# Side-chain swaps in a minibinder against NADH-quinone oxidoreductase

The target was NADH-quinone oxidoreductase from Anaerolineaceae.

Target sequence: MNDQINRFMQLARLEKPEDRVDGIWFTAPGVDRNALTGAANELKFRLSTATCLERGDGEFDVIYHFVHESLAVNVRTTTKSQHMPSLARFLPSASWIEREMHDLYAVTFDGHPDPRPLVRPPQMPEGFFRKSAAESLLKESEAK

Starting binder sequence: SRLEREYIKKLKEKGYKLIFSEKYIDSDGYEVNGYLFLNKKGEMAFLRVRENMPPRVFIVKFKN

Here is the predicted structure of the unmutated complex.
């Protein structure tokens, strides 16, 4: 394990790294915002992007994809009541992707400094990528 | 635009049907064409075309 990855894990309070073909993976039930953003800022881990996946239990997995010296470091966590702490205040590169995830999935990023819509058309509701929204649209299409 | 039409064509070839489109001004003041697609499995794709940027497609994917 790279010394910087071990340092990141300790500072971010993450456990049980998994080496995969696409990088190092950490899975945690929640994120400690200050620990994670502090670790990334101290060790210069760059946030590249994030992924949001709808679960079957009404919650969402959020995966923050970091890069450090060409190594991918991925932090997968789960919402609580469709909420996550926002990383954007202490990691500005998270700002746009969190706005996108809110638009598409209606996940609330608590404490986001600029929670304006980014990608959502004004006529579309928040979370228009959720399965429930797709089911409603499909039902309306078939009723015609 | 030609590139916009190519993206729409490719999505239709993949079985997506256009169900909504809107031209709007995003929160940063840019003019955007948004196209929402739905396939028979209920999967969504959203094509966002903004001036001075390449088109971007958001697709709901179900991978384990």
């Amino acid at each position: 394990m790279n010394d910087q990855i071990n340092r990141f894990m300790q500072l971010a309070r993450l456990e049980k790294p998994e080496d995969r073909v696409d990088g190092i993976w950490f899975t945690a039930p929640g994120v400690d915002r200050n620990a994670l953003t502090g670790a990334a800022n101290e060790l210069k881990f760059r946030l590249s992007t994030a992924t949001c996946l709808e679960r079957g239990d009404g919650e969402f997995d959020v995966i923050y994809h970091f890069v450090h010296e060409s190594l991918a470091v991925n932090v997968r966590t789960t919402t609580k009541s469709q909420h996550m702490p926002s990383l954007a205040r202490f990691l500005p590169s998270a700002s746009w992707i969190e706005r996108e995830m809110h638009d598409l999935y209606a996940v609330t990023f608590d404490g986001h400094p600029d929670p304006r819509p980014l990608v959502r058309p004004p006529q579309m509701p928040e979370g228009f990528f959720r399965k429930s929204a797709a089911e409603s649209l499909l039902k309306e299409s078939e009723a015609k | 635009s030609r590139l916009e039409r190519e993206y729409i064509k490719k999505l239709k070839e993949k079985g997506y049907k256009l169900i909504f489109s809107e031209k709007y001004i995003d929160s940063d003041g840019y003019e955007v064409n948004g196209y929402l697609f739905l396939n028979k499995k209920g999967e969504m794709a959203f094509l966002r075309v903004r001036e001075n940027m390449p088109p971007r497609v958001f697709i709901v994917k179900f991978k384990n």

All structures and changes in binding were computed, not measured.

## Trial 1

For the Arg56 to His variant, predicted binding probably remained unchanged. On the binder's fourth strand, Arg56 had formed a salt bridge with target Glu100, whereas the shorter histidine found no lasting partner. The bridge therefore appeared dispensable. The starting design remained the current lead.

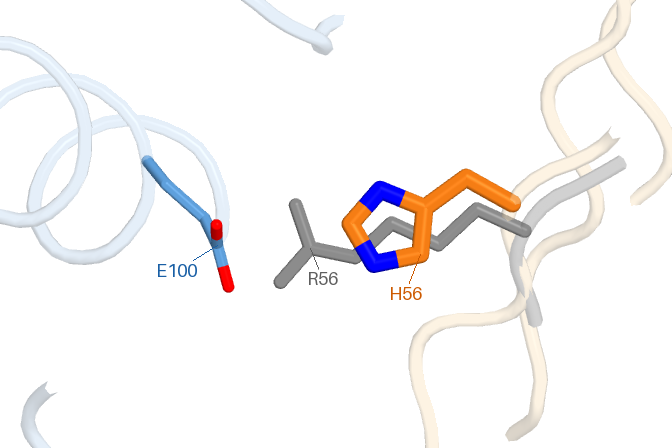
Arg56 to His near target Glu100, with the old side chain in gray, the new one in orange and the target in blue. Throughout, dashed lines are the polar contacts of just the one model drawn; the text goes by what most predictions agree on, which may be fewer bonds.

## Trial 2

The model suggested that Tyr24 to Glu greatly loosened binding. On the binder's first strand, Tyr24 had hydrogen-bonded to the backbone of target Val119 and lain against target Arg120, Pro121 and Pro122. The variant could not be placed reliably and was dropped. A carboxylate was presumably a poor substitute for a ring against prolines.

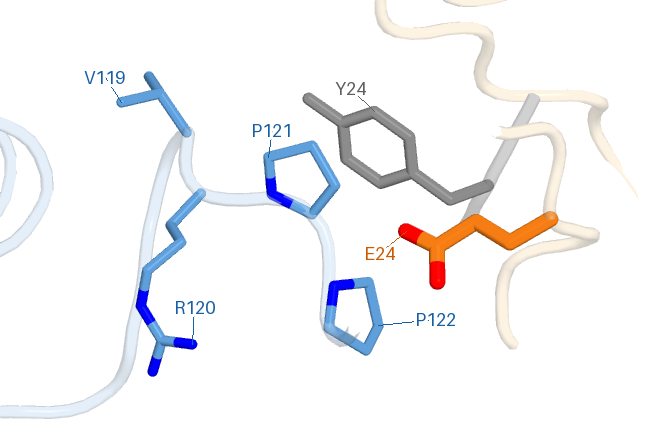
Tyr24 to Glu beside target Val119, Arg120, Pro121 and Pro122.

## Trial 3

With Glu22 to Ser and Phe46 to Asp, the predicted strength of binding shrank sharply. Binder Glu22, on the first strand, had touched target Pro121 and Gln123, while Phe46, on the third, had nestled among target Pro121, Phe128 and Phe129. No dependable complex emerged, and both swaps were discarded. Charge in a nonpolar patch was a plausible cause, although neither swap was isolated.

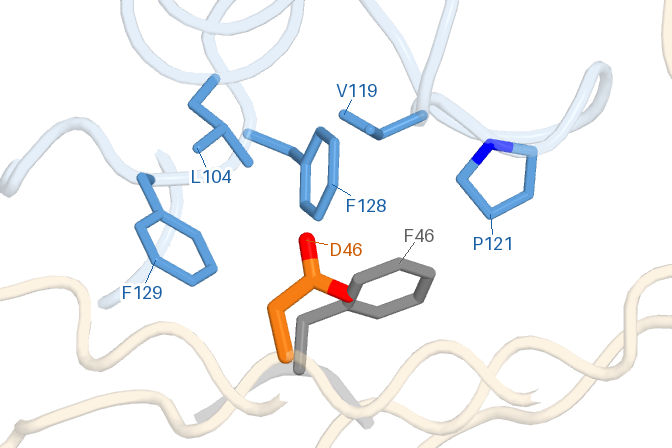
Phe46 to Asp, overlaid on the earlier design's pose, near target Pro121, Phe128 and Phe129.

## Trial 4

For the Arg48 to Tyr variant, binding was predicted to improve. At this third-strand position, both side chains hydrogen-bonded to the backbone of target Leu118 and touched target Val119. Binder Phe46 gained contact with Val119, while binder Leu36 and Met44 lost target Met124 and Phe128, respectively. A rigid, neutral ring may have suited the nonpolar surroundings better than a flexible cation. This variant became the current lead.

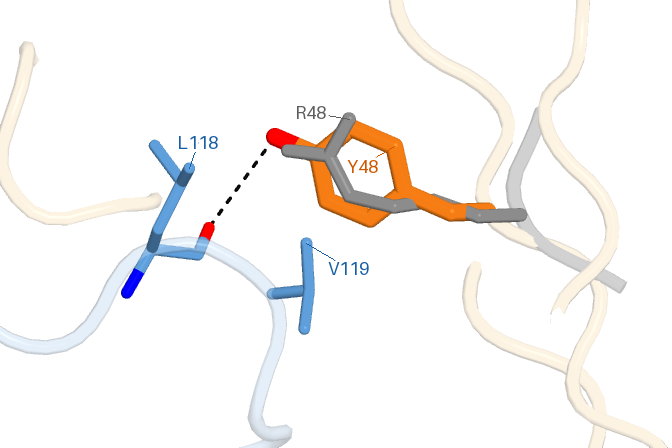
Arg48 to Tyr beside target Leu118 and Val119.

## Trial 5

The modeled complex suggested that Phe58 to Tyr left binding about the same. The fourth-strand ring still met target Glu100, Leu104, Val119 and Phe129, and its hydroxyl added a hydrogen bond to Glu100. Binder Asp28 gained a salt bridge to target Arg99, and binder Leu36 regained target Met124. These additions brought no clear benefit, and the current lead stood.

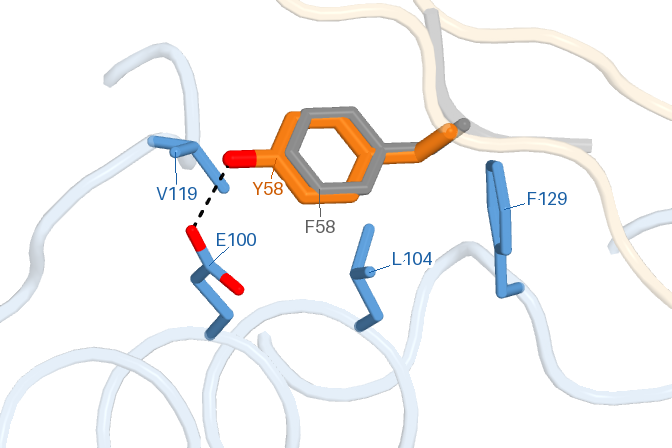
Phe58 to Tyr among target Glu100, Leu104, Val119 and Phe129.

## Trial 6

For the Val60 to Thr variant, the computed strength of binding persisted. Both residues rested against target Phe129 from the binder's fourth strand, suggesting that a similar branched shape sufficed despite the added polarity. The swap was not kept.

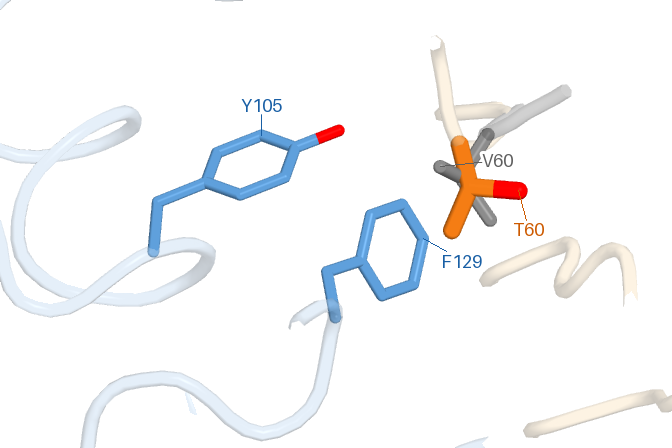
Val60 to Thr near target Tyr105 and Phe129.

## Trial 7

With Ser27 to Ala, predicted binding probably stayed level. This binder loop residue lost its hydrogen bonds to target Arg99 and the backbone of target Pro117, but kept its backbone hydrogen bond and packing with target Arg116. Binder Val60 also reached target Tyr105. The serine hydroxyl seemed to add little overall, and the current lead was unchanged.

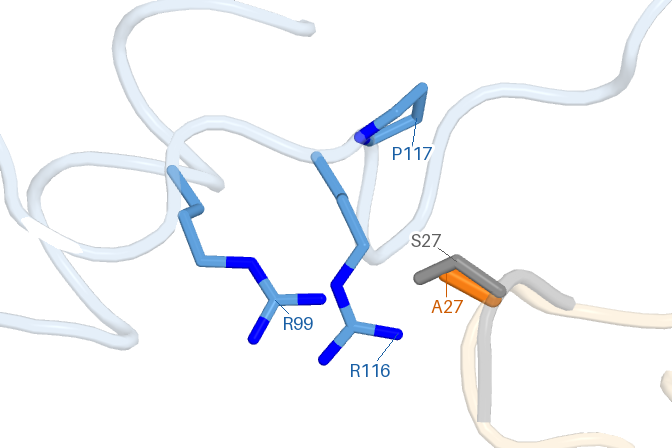
Ser27 to Ala beside target Arg99, Arg116 and Pro117.

## Trial 8

The modeled complex suggested that Arg56 to Lys with Phe58 to Asn loosened binding. Binder Lys56 preserved the salt bridge to target Glu100. Binder Asn58 hydrogen-bonded to Glu100 and touched target Leu104 and Phe129, but no longer reached Val119. Binder Asp28 paired with target Arg99 while approaching the like charge of target Asp114. Lost aromatic packing may have outweighed the new polar contacts, but the swaps were not separated. Neither was kept.

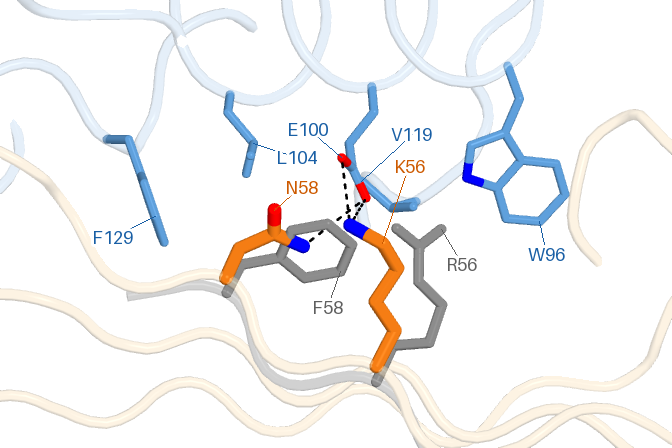
Phe58 to Asn and Arg56 to Lys near target Glu100, Leu104, Val119 and Phe129.

## Trial 9

For the Tyr24 to Ile variant, the expected strength of binding fell steeply. Its placement on the target was uncertain, and it was set aside. Isoleucine offered neither a hydroxyl for the backbone of target Val119 nor a flat face for target Pro121 and Pro122, so hydrophobicity alone appeared insufficient.

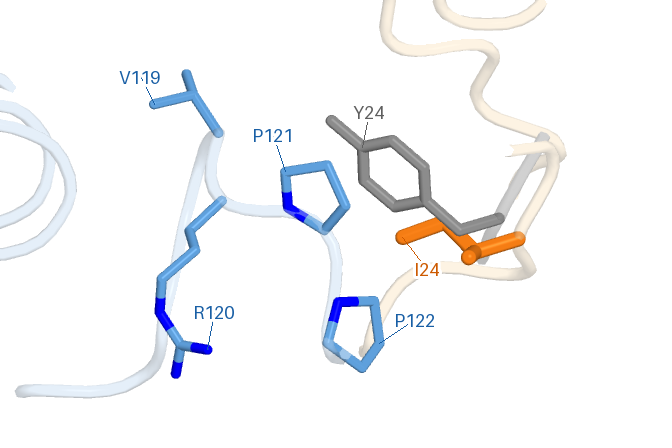
Tyr24 to Ile beside target Val119, Arg120, Pro121 and Pro122.

## Trial 10

With Lys9 to Leu, binding was predicted to remain much as before. Neither side chain engaged the target consistently from this site in the binder's helix, which probably explained the indifference. The current lead kept Lys9.

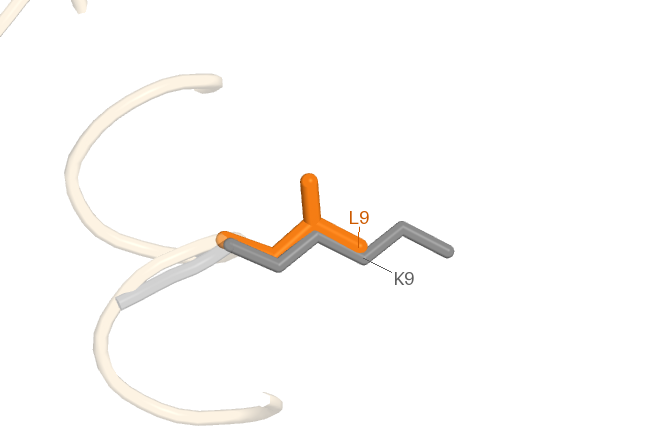
Lys9 to Leu, with no target residue close enough to be drawn.

## Trial 11

The model suggested that Glu22 to Asp with Phe46 to Lys loosened binding severely. In the current lead, Glu22 touched target Pro121 and Gln123 and hydrogen-bonded to the latter's backbone, while Phe46 met target Val119, Pro121, Phe128 and Phe129. The variant had no trustworthy bound arrangement and was dropped. Positive charge seemed no more welcome in this patch than negative, although the shorter Asp22 may have contributed.

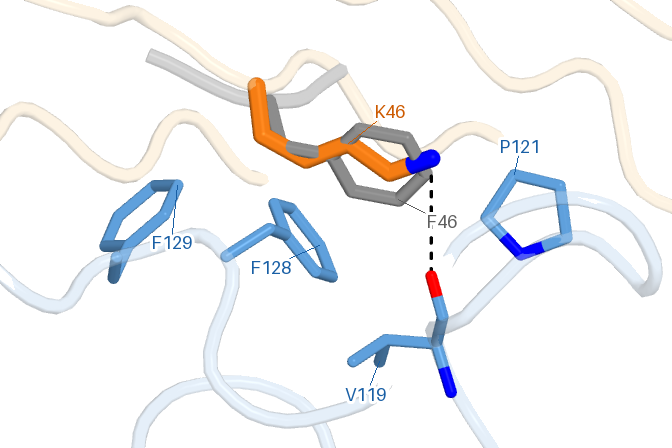
Phe46 to Lys among target Val119, Pro121, Phe128 and Phe129.

## Trial 12

With Glu22 to Asp and Phe58 to Ala, the predicted strength of binding shrank. Binder Asp22 only grazed target Pro121 and Pro122, and binder Ala58 kept target Phe129 but lost Glu100, Leu104 and Val119. Target Arg99 exchanged its hydrogen bond with binder Ser27 for a salt bridge with binder Asp28, which also neared target Asp114. Both shortened side chains gave up packing, so either could have been responsible. Neither was retained.

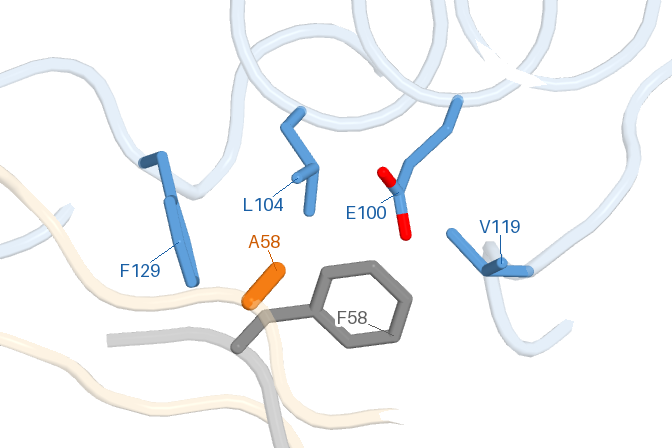
Phe58 to Ala among target Glu100, Leu104, Val119 and Phe129.

## Trial 13

For the Arg50 to Tyr variant, predicted binding deteriorated greatly. Arg50, in a binder loop, had only brushed target Trp96, yet the variant could not be positioned with confidence. The contacts did not explain so large a loss. Arg50 stayed.

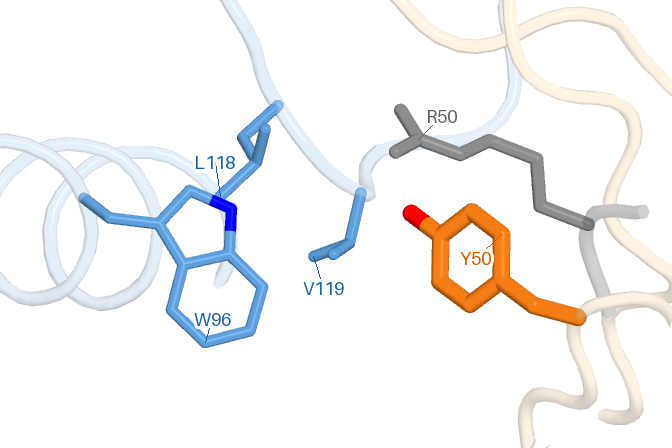
Arg50 to Tyr near target Trp96, Leu118 and Val119.

## Trial 14

The modeled complex suggested that Met44 to Tyr loosened binding versus the current lead. From the binder's third strand, methionine had touched target Phe129 and Ala134. Tyrosine additionally reached target Phe128, Ala133 and Leu137 and hydrogen-bonded to the target backbone at Phe128, Ala133 and Ala134. Accommodating its bulk or stripping water from its hydroxyl may have cost more than these contacts returned. The swap was rejected.

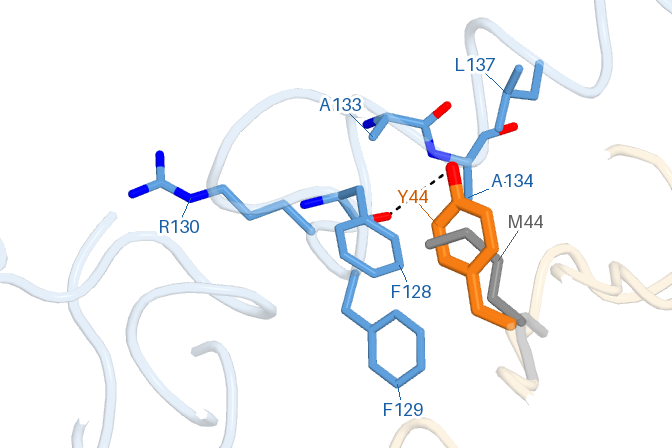
Met44 to Tyr beside target Phe128, Phe129, Ala133, Ala134 and Leu137.

## Trial 15

With Phe20 to Leu and Phe62 to Tyr, the computed strength of binding held roughly steady. On the binder's first strand, Phe20 had covered target Pro121, Gln123 and Met124, whereas leucine merely skimmed target Met124 and Leu137. On the fourth, Tyr62 kept the contact with target Lys131, while Val60 and Lys61 picked up target Tyr105 and Thr51, respectively. Gains may have offset losses, and neither swap was adopted.

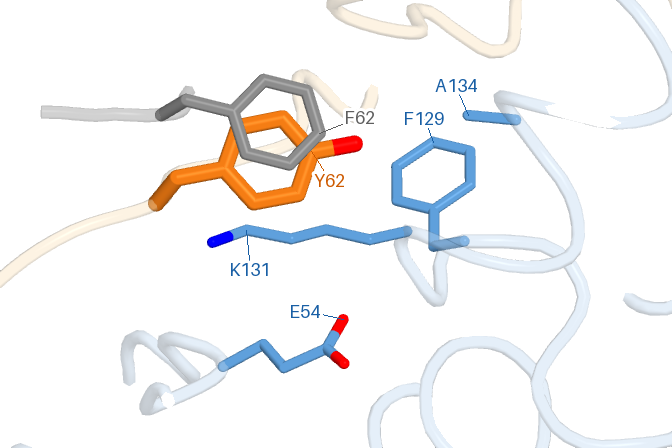
Phe62 to Tyr, with the old binder overlaid on the new pose, near target Phe129, Lys131 and Ala134.

## Trial 16

When Tyr24 to Glu was repeated, now alongside Tyr48, predicted binding again deteriorated sharply. Glutamate touched only target Pro122, losing Arg120, Pro121 and the hydrogen bond to Val119. Binder Glu22 shifted its packing from target Gln123 to Pro122, and binder Ser27 lost its hydrogen bonds to target Arg99 and Arg116. Tyr24 thus seemed to help seat neighboring residues, and it was retained.

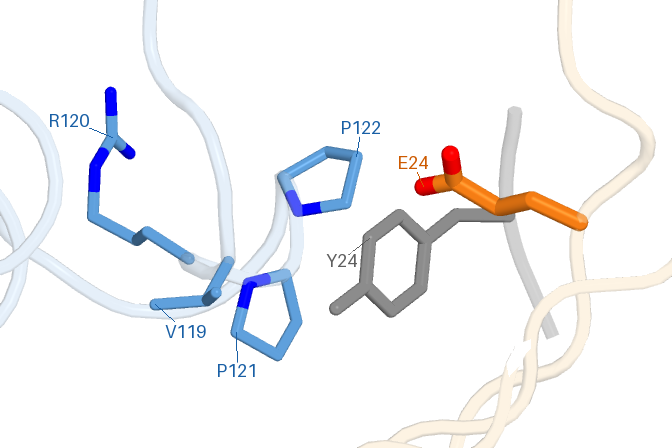
Tyr24 to Glu near target Val119, Arg120, Pro121 and Pro122.

## Trial 17

The model suggested that Phe46 to Val with Arg56 to Asn greatly loosened binding. The swaps removed the ring facing target Val119, Pro121, Phe128 and Phe129 and the charge paired with target Glu100. No reliable complex resulted, and both were discarded. Since the salt bridge had been dispensable in trial 1, loss of the ring was the likelier cause, though unproven.

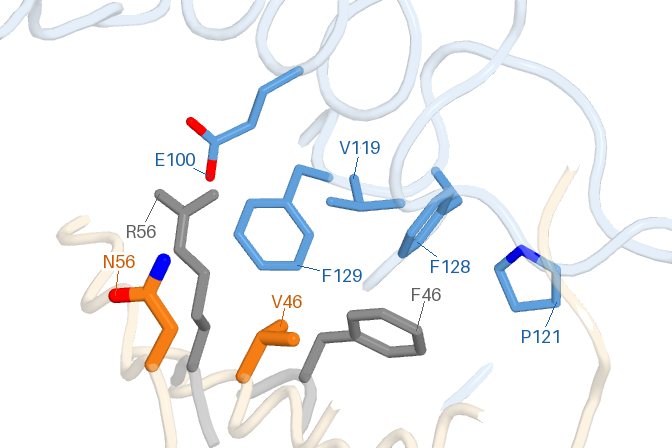
Phe46 to Val and Arg56 to Asn near target Glu100, Val119, Pro121, Phe128 and Phe129.

## Trial 18

With Leu38 to Tyr and Phe58 to Tyr, the predicted strength of binding grew. On the binder's second strand, Leu38 had touched target Leu137 and Leu138, whereas tyrosine touched only Leu138. Binder Ile19 moved from target Leu137 to Ser141, and binder Leu36 regained target Met124. Binder Tyr58 preserved its ring contacts and hydrogen-bonded to target Glu100. Because Tyr58 alone had changed little, the gain probably involved Tyr38, either by itself or in combination. This variant became the current lead.

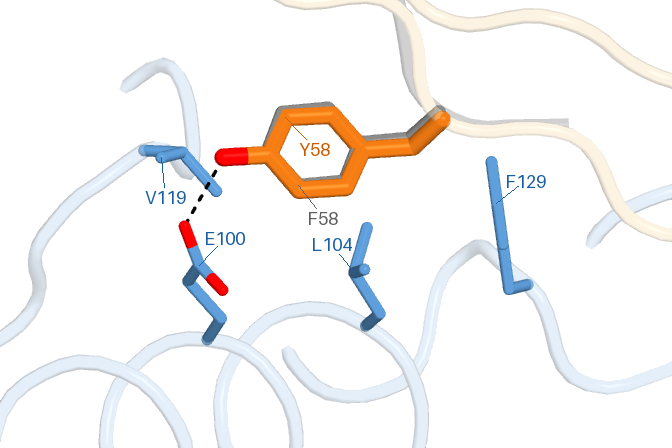
Phe58 to Tyr beside target Glu100, Leu104, Val119 and Phe129.

## Trial 19

For the Arg56 to Met variant, predicted binding probably persisted unchanged. The salt bridge with target Glu100 gave way to a glancing contact, again suggesting that this charge pair contributed little. The current lead stood.

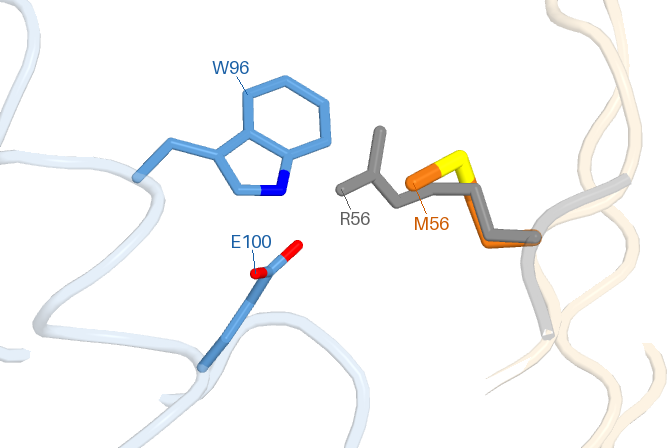
Arg56 to Met near target Trp96 and Glu100.

## Final design

The best design came from trial 18 and carried Leu38 to Tyr, Arg48 to Tyr and Phe58 to Tyr. It was predicted to bind far better than the starting design, and its interface was modeled with confidence. In this complex, binder Tyr48 still lay against target Val119 but no longer showed the hydrogen bond to target Leu118.

Final binder sequence: SRLEREYIKKLKEKGYKLIFSEKYIDSDGYEVNGYLFYNKKGEMAFLYVRENMPPRVYIVKFKN

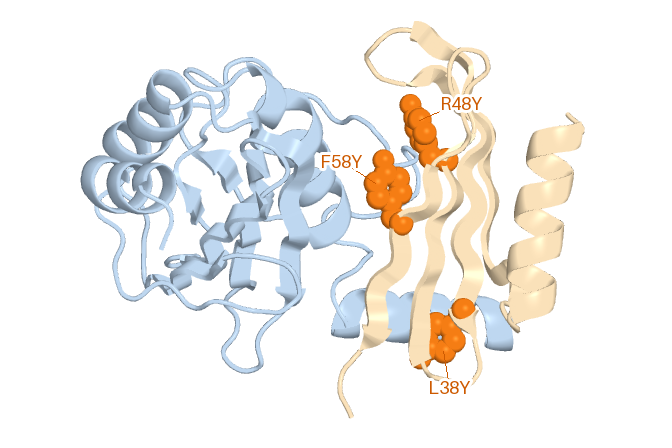
The whole final complex, with the target in pale blue, the binder in pale orange and the side chains that differ from the start as orange spheres.

## What the target wanted from a binder

The predictions favored binder strands that presented aromatic side chains to the largely nonpolar target loop residues from Val119 to Phe129. Binder Tyr24 had the clearest support, combining a ring against prolines with a hydrogen bond to the target backbone. Binder Phe46 and a ring at position 58, either Phe or Tyr, also appeared central, although they were removed only in paired swaps. Tyrosine was preferred over arginine at binder position 48, and Tyr38 with Tyr58 was favored as a pair.

Binder positions 9, 27, 56 and 60 tolerated the single swaps tried, as did positions 20 and 62 when changed together. The predictions argued against Glu or Ile at binder position 24, charged or smaller residues at 46, small residues at 58, and tyrosine in place of Met44 or Arg50. Overall, they favored preserving well-fitted rings over simply adding hydrogen bonds or salt bridges.